Nanobody design against a bacterial CatB-related O-acetyltransferase

Target sequence: MQLVDLLFYKVDDWFSLYPFVEVITDAYIGKEDTVIGDGAWIGMRAMIMPGITIGEGAIIASGAVVTKNVAPYTIVAGNPAQLVKTRFAQQIIDDLLALQLYEWPTDKFTKLQAFICAADIDILVEQALKYDLEHE

Starting nanobody: DVQLVESGGGLVQPGGSLRLSCAASESIFINDIFAWYRQGPGEQRELVAVIRTSGRTKYADSVKGRFTISRDNAKNMVYLLMSNLRPEDTAVYYCNRNAGSPWGQGTQVTVSS

A model of the two together, with the target as the first chain:
């Protein structure tokens, strides 16, 4: 799974979005303050308990029963859901969180998507800072 | 808002060295990407150096090999060590973070003979 696979570059594929539509209907487990972070992917028939936070960019495997908060950019599976692995090295996760990609205006995201797809965090950080400087 | 205060600037001869300091007011420092910027007379502010959350660094070509950015997370400090200074390095130097803070007043660096 590449740095850019679930951040941006795959969202143009209608076929890759299909599982998200089906999962949303089944993922709700009540009226509690469950928060699903931006870019999170929730597998079919996953169950998320009330009061749970699903971190930015997390992946919840199909059929998982999530009973605890899920850290950003991690993959969890099973019943009860357990950590499978992180999506990226922690240093990259920290930088992605610091960049706040999912809060970017559409123009910024569009202009920088080539750098997101290049999977080079050093260049992505530099270009994001330059963009903000030029568009103050 | 995190407040950022620059210091350590001054007048120096070509070839000289200075260490700039950036003090951050809050402990969110370890989760931030910091950078130094500069603005020369009549110029736009430009990115000079970046330090990632991990401590990895990247520099503008014009300062590569002469400037070193570093951070001390325990003290909420970011530094810019400038060596072999040239007249074209004359500028007001600013630090900031990627999430954005109000710009500080900066610290003036003047390199002249």
């Amino acid at each position: 799974m590449q740095l850019v696979d679930l951040l941006f570059y795959k969202v143009d594929d209608w076929f890759s979005l299909y599982p998200f539509v089906e999962v949303i209907t089944d993922a709700y487990i009540g009226k509690e303050d469950t928060v699903i972070g931006d870019g999170a992917w929730i597998g079919m028939r996953a169950m998320i308990m009330p009061g749970i936070t699903i971190g930015e960019g997390a992946i919840i495997a199909s059929g998982a029963v999530v009973t605890k908060n899920v850290a950003p950019y991690t993959i969890v599976a099973g019943n009860p859901a357990q950590l499978v692995k992180t999506r990226f090295a922690q240093q990259i996760i920290d930088d992605l969180l610091a960049l706040q990609l999912y809060e970017w205006p559409t123009d910024k995201f569009t202009k920088l998507q080539a750098f997101i797809c290049a999977a080079d965090i050093d260049i992505l950080v530099e270009q994001a800072l330059k963009y903000d400087l030029e568009h103050e | 808002d995190v407040q950022l205060v620059e210091s350590g600037g001054g007048l120096v001869q070509p070839g000289g060295s200075l260490r700039l300091s950036c003090a951050a007011s809050e402990s969110i420092f370890i989760n931030d990407i910091f950078a130094w910027y500069r603005q020369g007379p009549g110029e736009q502010r430009e990115l000079v150096a970046v330090i990632r959350t991990s401590g990895r660094t990247k520099y503008a070509d014009s300062v590569k090999g002469r400037f070193t950015i570093s951070r001390d997370n325990a003290k909420n400090m970011v530094y810019l060590l400038m060596s072999n200074l040239r007249p074209e390095d004359t500028a007001v130097y600013y630090c900031n973070r990627n999430a954005g803070s109000p710009w500080g007043q900066g610290t003036q660096v003047t390199v002249s003979s």

The site is mostly helical. One stretch of the target runs from Gln90 to the loop residue Gln100, and another from Ile121 to the loop residue Glu136. Between them they offer nonpolar side chains (Ala98, Leu99, Val125, Leu129, Leu133) and many acidic ones, including Asp94, Asp95, Asp122 and Glu126. The nanobody meets this surface with all three CDRs and several framework residues. Numbering is sequential along each chain and follows no antibody scheme. All structures and binding effects here are computed, not measured, and may be mistaken.

Variant 1. As a result of Ile33Val, predicted affinity falls sharply. In the starting design, this CDR1 isoleucine rests against the target's Asp95, Ala98, Leu99 and Val125, spanning both stretches. With valine, the complex cannot be modelled reliably, so there are no new contacts to compare. Valine is one carbon shorter and may leave this largely nonpolar patch underfilled. The change is dropped.

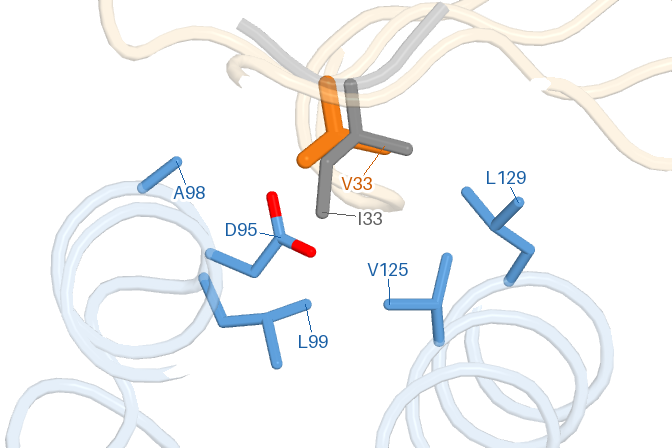
Ile33Val, with the old side chain in gray, the new one in orange and the target's Asp95, Ala98, Leu99, Val125 and Leu129 in blue. Here and below, any dashes link polar atoms that lie close in one sampled model; only those that persist from model to model count as bonds in the text.

Variant 2. Thr53Val/Ala99Val is predicted to be favorable for binding. In CDR2, valine keeps threonine's packing against the target's Asp94 and its backbone hydrogen bond to Asp95, but gives up the other hydrogen bond to Asp95. In CDR3, Ala99 only grazes the target's Gln100, whereas Val99 sits against it. The binder's Ile33 also loses contact with Asp95. Added nonpolar contact may outweigh these losses, though neither change is tested alone. Both are carried forward.

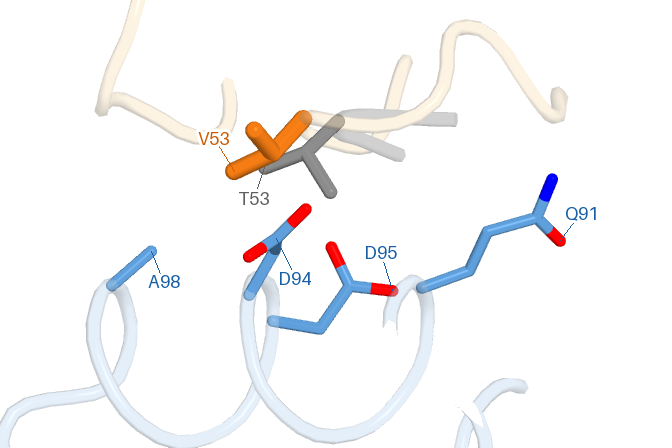
Thr53Val beside the target's Gln91, Asp94, Asp95 and Ala98.

Variant 3. Following Ile33Thr, the target is expected to be bound far more weakly than by the best design so far. Ile33 lies against the target's Ala98, Leu99 and Val125, while threonine yields no dependable binding arrangement. It is shorter and brings a hydroxyl to side chains that cannot hydrogen-bond with it. Since valine also fares badly, lost bulk is the simpler explanation. Isoleucine stays.

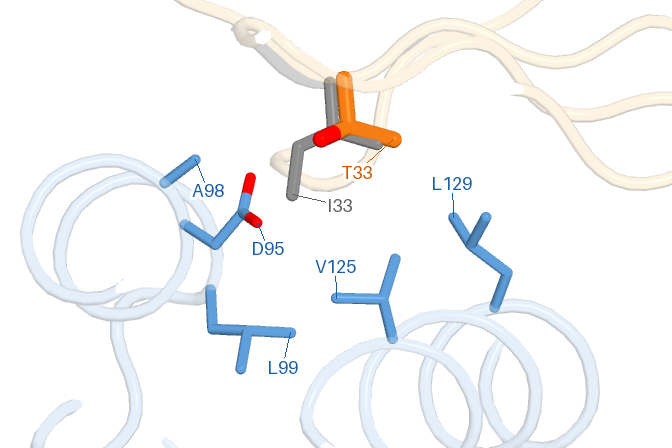
Ile33Thr near the target's Asp95, Ala98, Leu99, Val125 and Leu129.

Variant 4. Lys58Glu appears to have little effect on predicted binding. The CDR2 lysine lies along the target's Asp122 and Glu126. Glutamate keeps only the Asp122 contact and puts two negative charges close together. That would ordinarily carry a cost, and the contacts do not explain the tolerance. The change is not kept.

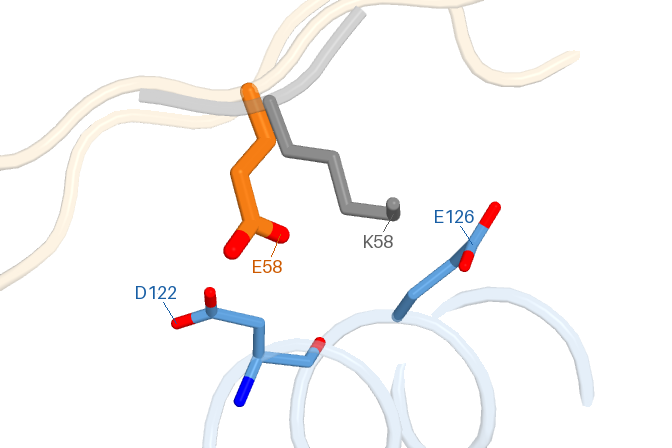
Lys58Glu with the target's Asp122 and Glu126.

Variant 5. Ser54Gly/Arg56Met, compared with the best design so far, is predicted to roughly preserve affinity. Both positions are in CDR2. Glycine loses serine's contact with the target's Gln91 and only brushes Asp95. Methionine gives up arginine's salt bridge to Asp122 and finds no lasting partner, while the binder's Ile33 regains contact with Asp95. The salt bridge seems dispensable, perhaps because water competes for both charges. Neither change is retained.

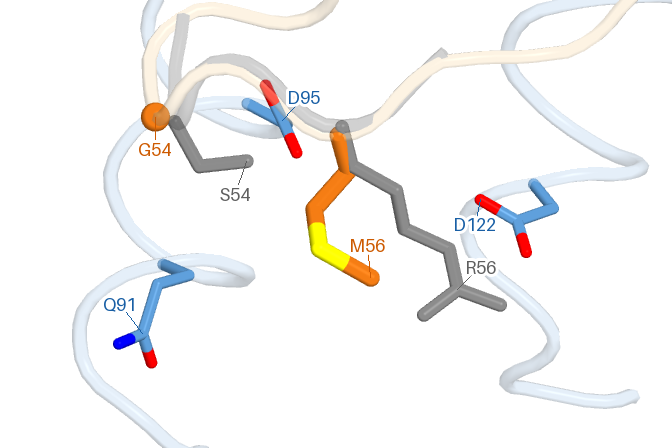
Ser54Gly/Arg56Met near the target's Gln91, Asp95 and Asp122.

Variant 6. As a result of Arg52Phe/Asn98Ala, predicted affinity increases. In CDR2, Arg52 forms salt bridges with the target's Asp95 and Asp122 and touches Ile121. Phenylalanine still lies against both aspartates and trades Ile121 for Val125. In CDR3, the binder's Asn98 hydrogen-bonds to the backbone of the target's Ala98 and contacts Leu129; alanine there only skims Leu99, Leu129 and Asp132.

Elsewhere in the binder, Arg56 picks up a salt bridge to Asp95, Ile33 regains contact with that aspartate, and Lys58 stops packing against Glu126. Burying fewer polar groups may help, with Arg56 taking over some charge pairing, but the gain cannot be assigned to either change alone. Both are carried forward.

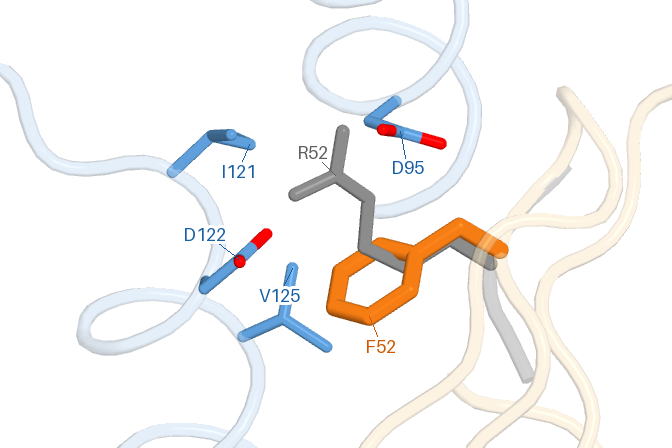
Arg52Phe among the target's Asp95, Ile121, Asp122 and Val125.

Variant 7. Lys58Arg is predicted to be neutral for binding. Lysine now forms a salt bridge with the target's Glu126. Arginine keeps it and also leans on Asp122, and the binder's Arg56 gains a hydrogen bond to Gln91. Taken with the glutamate result, this suggests that position 58 contributes little whatever its charge. Lysine stays.

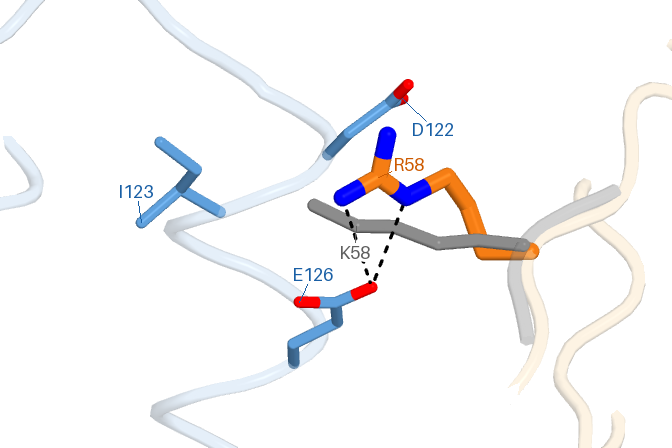
Lys58Arg beside the target's Asp122, Ile123 and Glu126.

Variant 8. Following Val99Ile, the target is expected to be bound about as well as by the best design so far. Both side chains rest on the target's Gln100, so the extra carbon finds no new partner. In the binder's framework, Leu47 loses its contact with Lys130. Valine seems large enough and is retained.

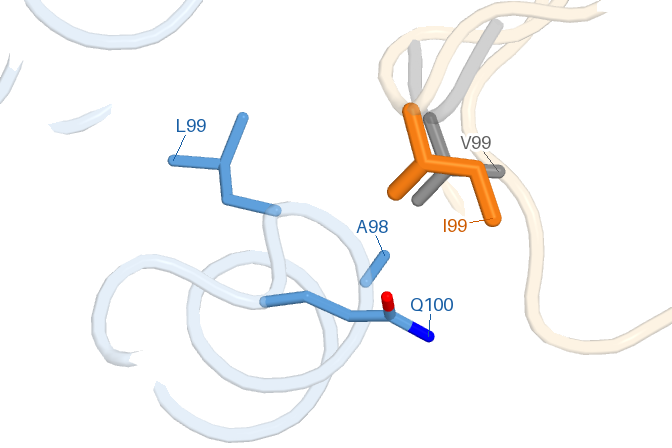
Val99Ile near the target's Ala98, Leu99 and Gln100.

Variant 9. Phe52Asn/Arg56Gly appears to leave predicted binding much the same. Asparagine loses the ring's contact with the target's Val125 but hydrogen-bonds to Asp95 and Asp122. Glycine removes the salt bridges to those aspartates, and the binder's Lys58 settles against Glu126. The new hydrogen bonds may compensate for what is lost, and an aromatic ring at 52 does not seem essential. The pair is not adopted.

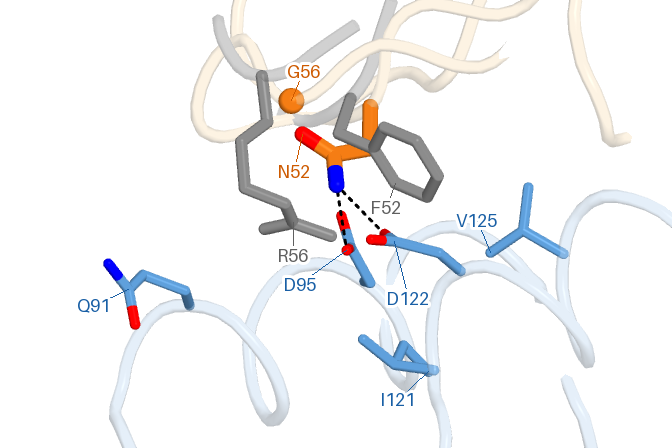
Phe52Asn/Arg56Gly with the target's Gln91, Asp95, Ile121, Asp122 and Val125.

Variant 10. Ile33Lys/Lys58Ile, compared with the best design so far, is predicted to reduce affinity greatly. Beforehand, Ile33 contacts the target's Asp95, Ala98 and Val125, and Lys58 pairs with Glu126; afterward, no trustworthy complex emerges. The two changes are not separated, but the earlier variants make position 33 the likelier cause, since lysine would put a charge against a mostly nonpolar patch. Both are discarded.

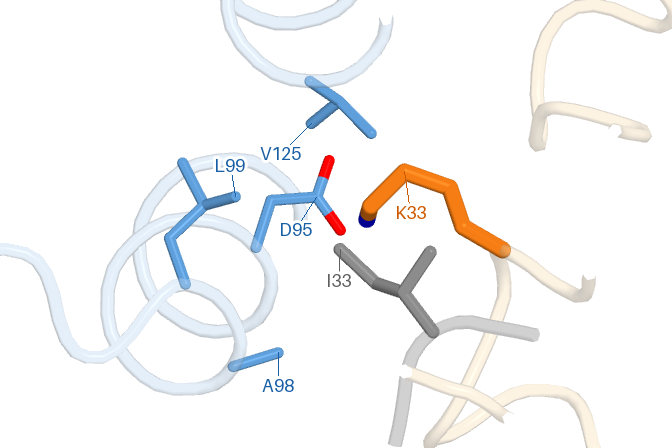
Ile33Lys near the target's Asp95, Ala98, Leu99 and Val125.

Variant 11. As a result of Ser54Gln, predicted affinity rises. Serine contacts only the target's Gln91. Glutamine keeps that contact and adds a hydrogen bond to Asp94. Its longer side chain probably lets the amide reach a carboxylate that serine cannot, which would account for the gain. The change is carried forward.

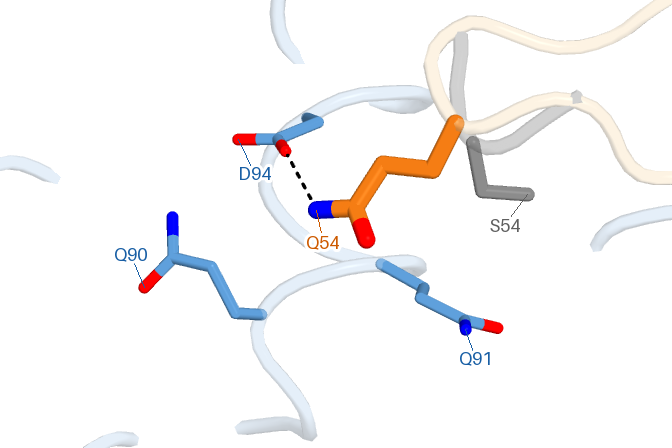
Ser54Gln beside the target's Gln90, Gln91 and Asp94.

Variant 12. Arg56Asn is predicted to be about neutral for binding. Salt bridges to the target's Asp95 and Asp122 give way to a hydrogen bond with Gln91. The binder's Lys58 and Trp103 gain packing against Glu126 and Glu136, respectively. Again, the charge at 56 seems to add little overall. Arginine stays.

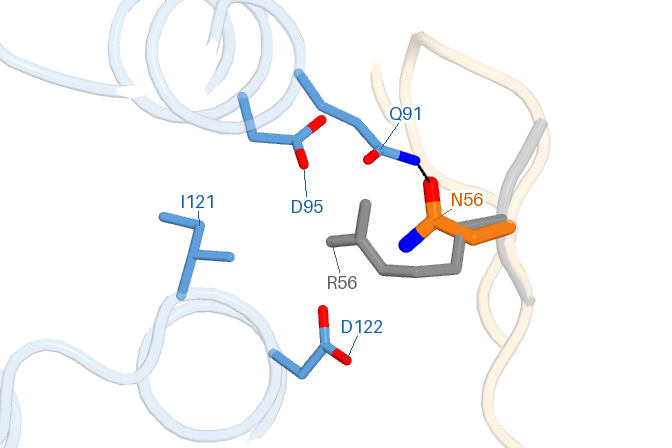
Arg56Asn with the target's Gln91, Asp95, Ile121 and Asp122.

Variant 13. Following Asp32Phe, the target is expected to be bound much as it is by the best design so far. This CDR1 aspartate hardly reaches the target's Ala98, and phenylalanine makes only glancing contact with Ala98 and Gln100. The binder's Val99 and Trp103 gain contacts with Leu99 and Glu136, respectively. Position 32 is probably too peripheral for a ring to be usefully buried. The change is set aside.

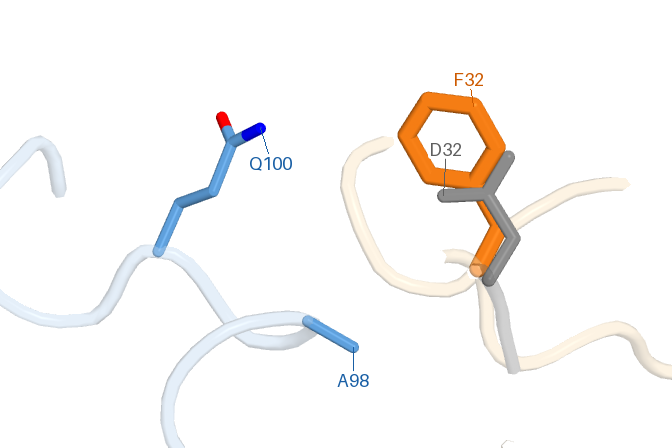
Asp32Phe near the target's Ala98 and Gln100.

Variant 14. Arg56Thr appears to make little difference to predicted binding. Threonine loses the salt bridges to the target's Asp95 and Asp122 and makes no stable contact in return. With no other change involved and no new contacts elsewhere, this is the clearest sign that those salt bridges are optional. It is not carried forward.

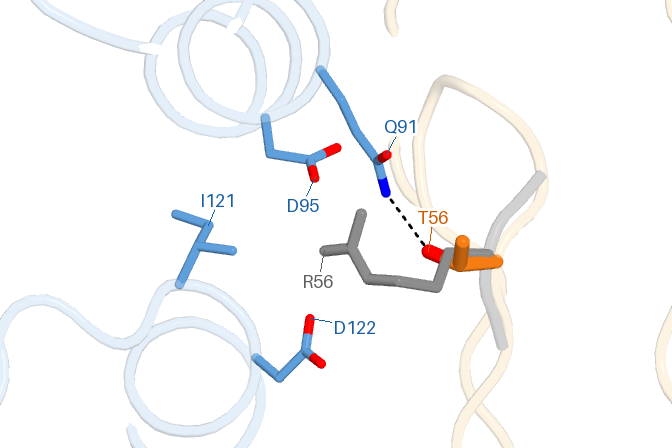
Arg56Thr near the target's Gln91, Asp95, Ile121 and Asp122.

Variant 15. Phe52Trp, compared with the best design so far, is predicted to reduce affinity. Tryptophan keeps phenylalanine's contacts with the target's Asp95, Asp122 and Val125 and extends to Glu126, which the binder's Lys58 now also packs against. The added contacts do not explain the decline, though the larger ring may crowd the site or shield acidic groups from water. Phenylalanine stays.

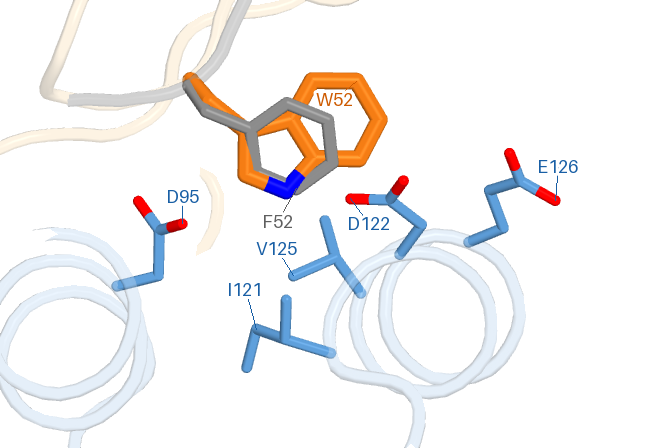
Phe52Trp among the target's Asp95, Ile121, Asp122, Val125 and Glu126.

The best design overall is variant 11, which carries Arg52Phe/Thr53Val/Ser54Gln/Asn98Ala/Ala99Val. It is predicted to bind far better than the starting nanobody, and its interface is modelled with confidence.

Final nanobody: DVQLVESGGGLVQPGGSLRLSCAASESIFINDIFAWYRQGPGEQRELVAVIFVQGRTKYADSVKGRFTISRDNAKNMVYLLMSNLRPEDTAVYYCNRAVGSPWGQGTQVTVSS

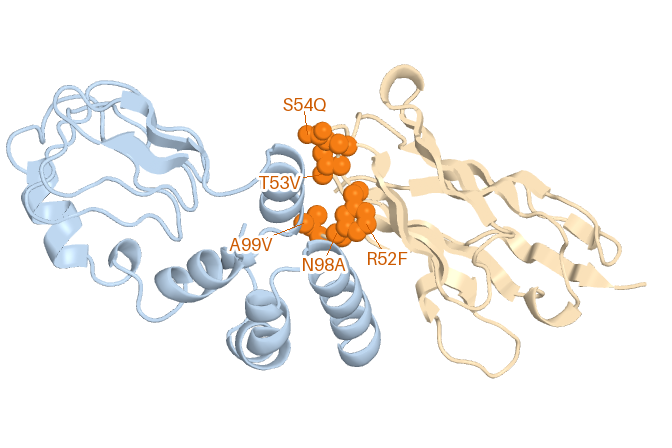
The whole final complex, with the target in pale blue, the binder in pale orange and the side chains that differ from the start as orange spheres.

Above all, the predictions favor keeping isoleucine at binder position 33, against the target's Asp95, Ala98 and Val125. In CDR2 they favor glutamine at 54, hydrogen-bonded to Asp94, and valine at 53, whose backbone bonds to Asp95. Position 52 suits phenylalanine, although asparagine does as well alongside Gly56. In CDR3 they favor alanine at 98 and valine or isoleucine at 99, against the target's Gln100. The support for Phe52, Val53, Ala98 and Val99 over the starting residues comes from paired changes.

The rest of the modelled interface is never varied, so its importance is untested. The binder's Leu47 and Val50 cover the target's Leu129, while Tyr37, Arg45 and Trp103 cover Leu133, with Arg45 also pairing with Glu136.

The predictions argue against shorter, polar or charged residues at binder position 33 and against tryptophan at 52. Extra bulk at 32 brings no predicted gain. Acidic as the site is, neither a positive charge at 56 nor the sign of the charge at 58 matters much in the models, which favor well-fitted nonpolar side chains and a well-placed hydrogen bond.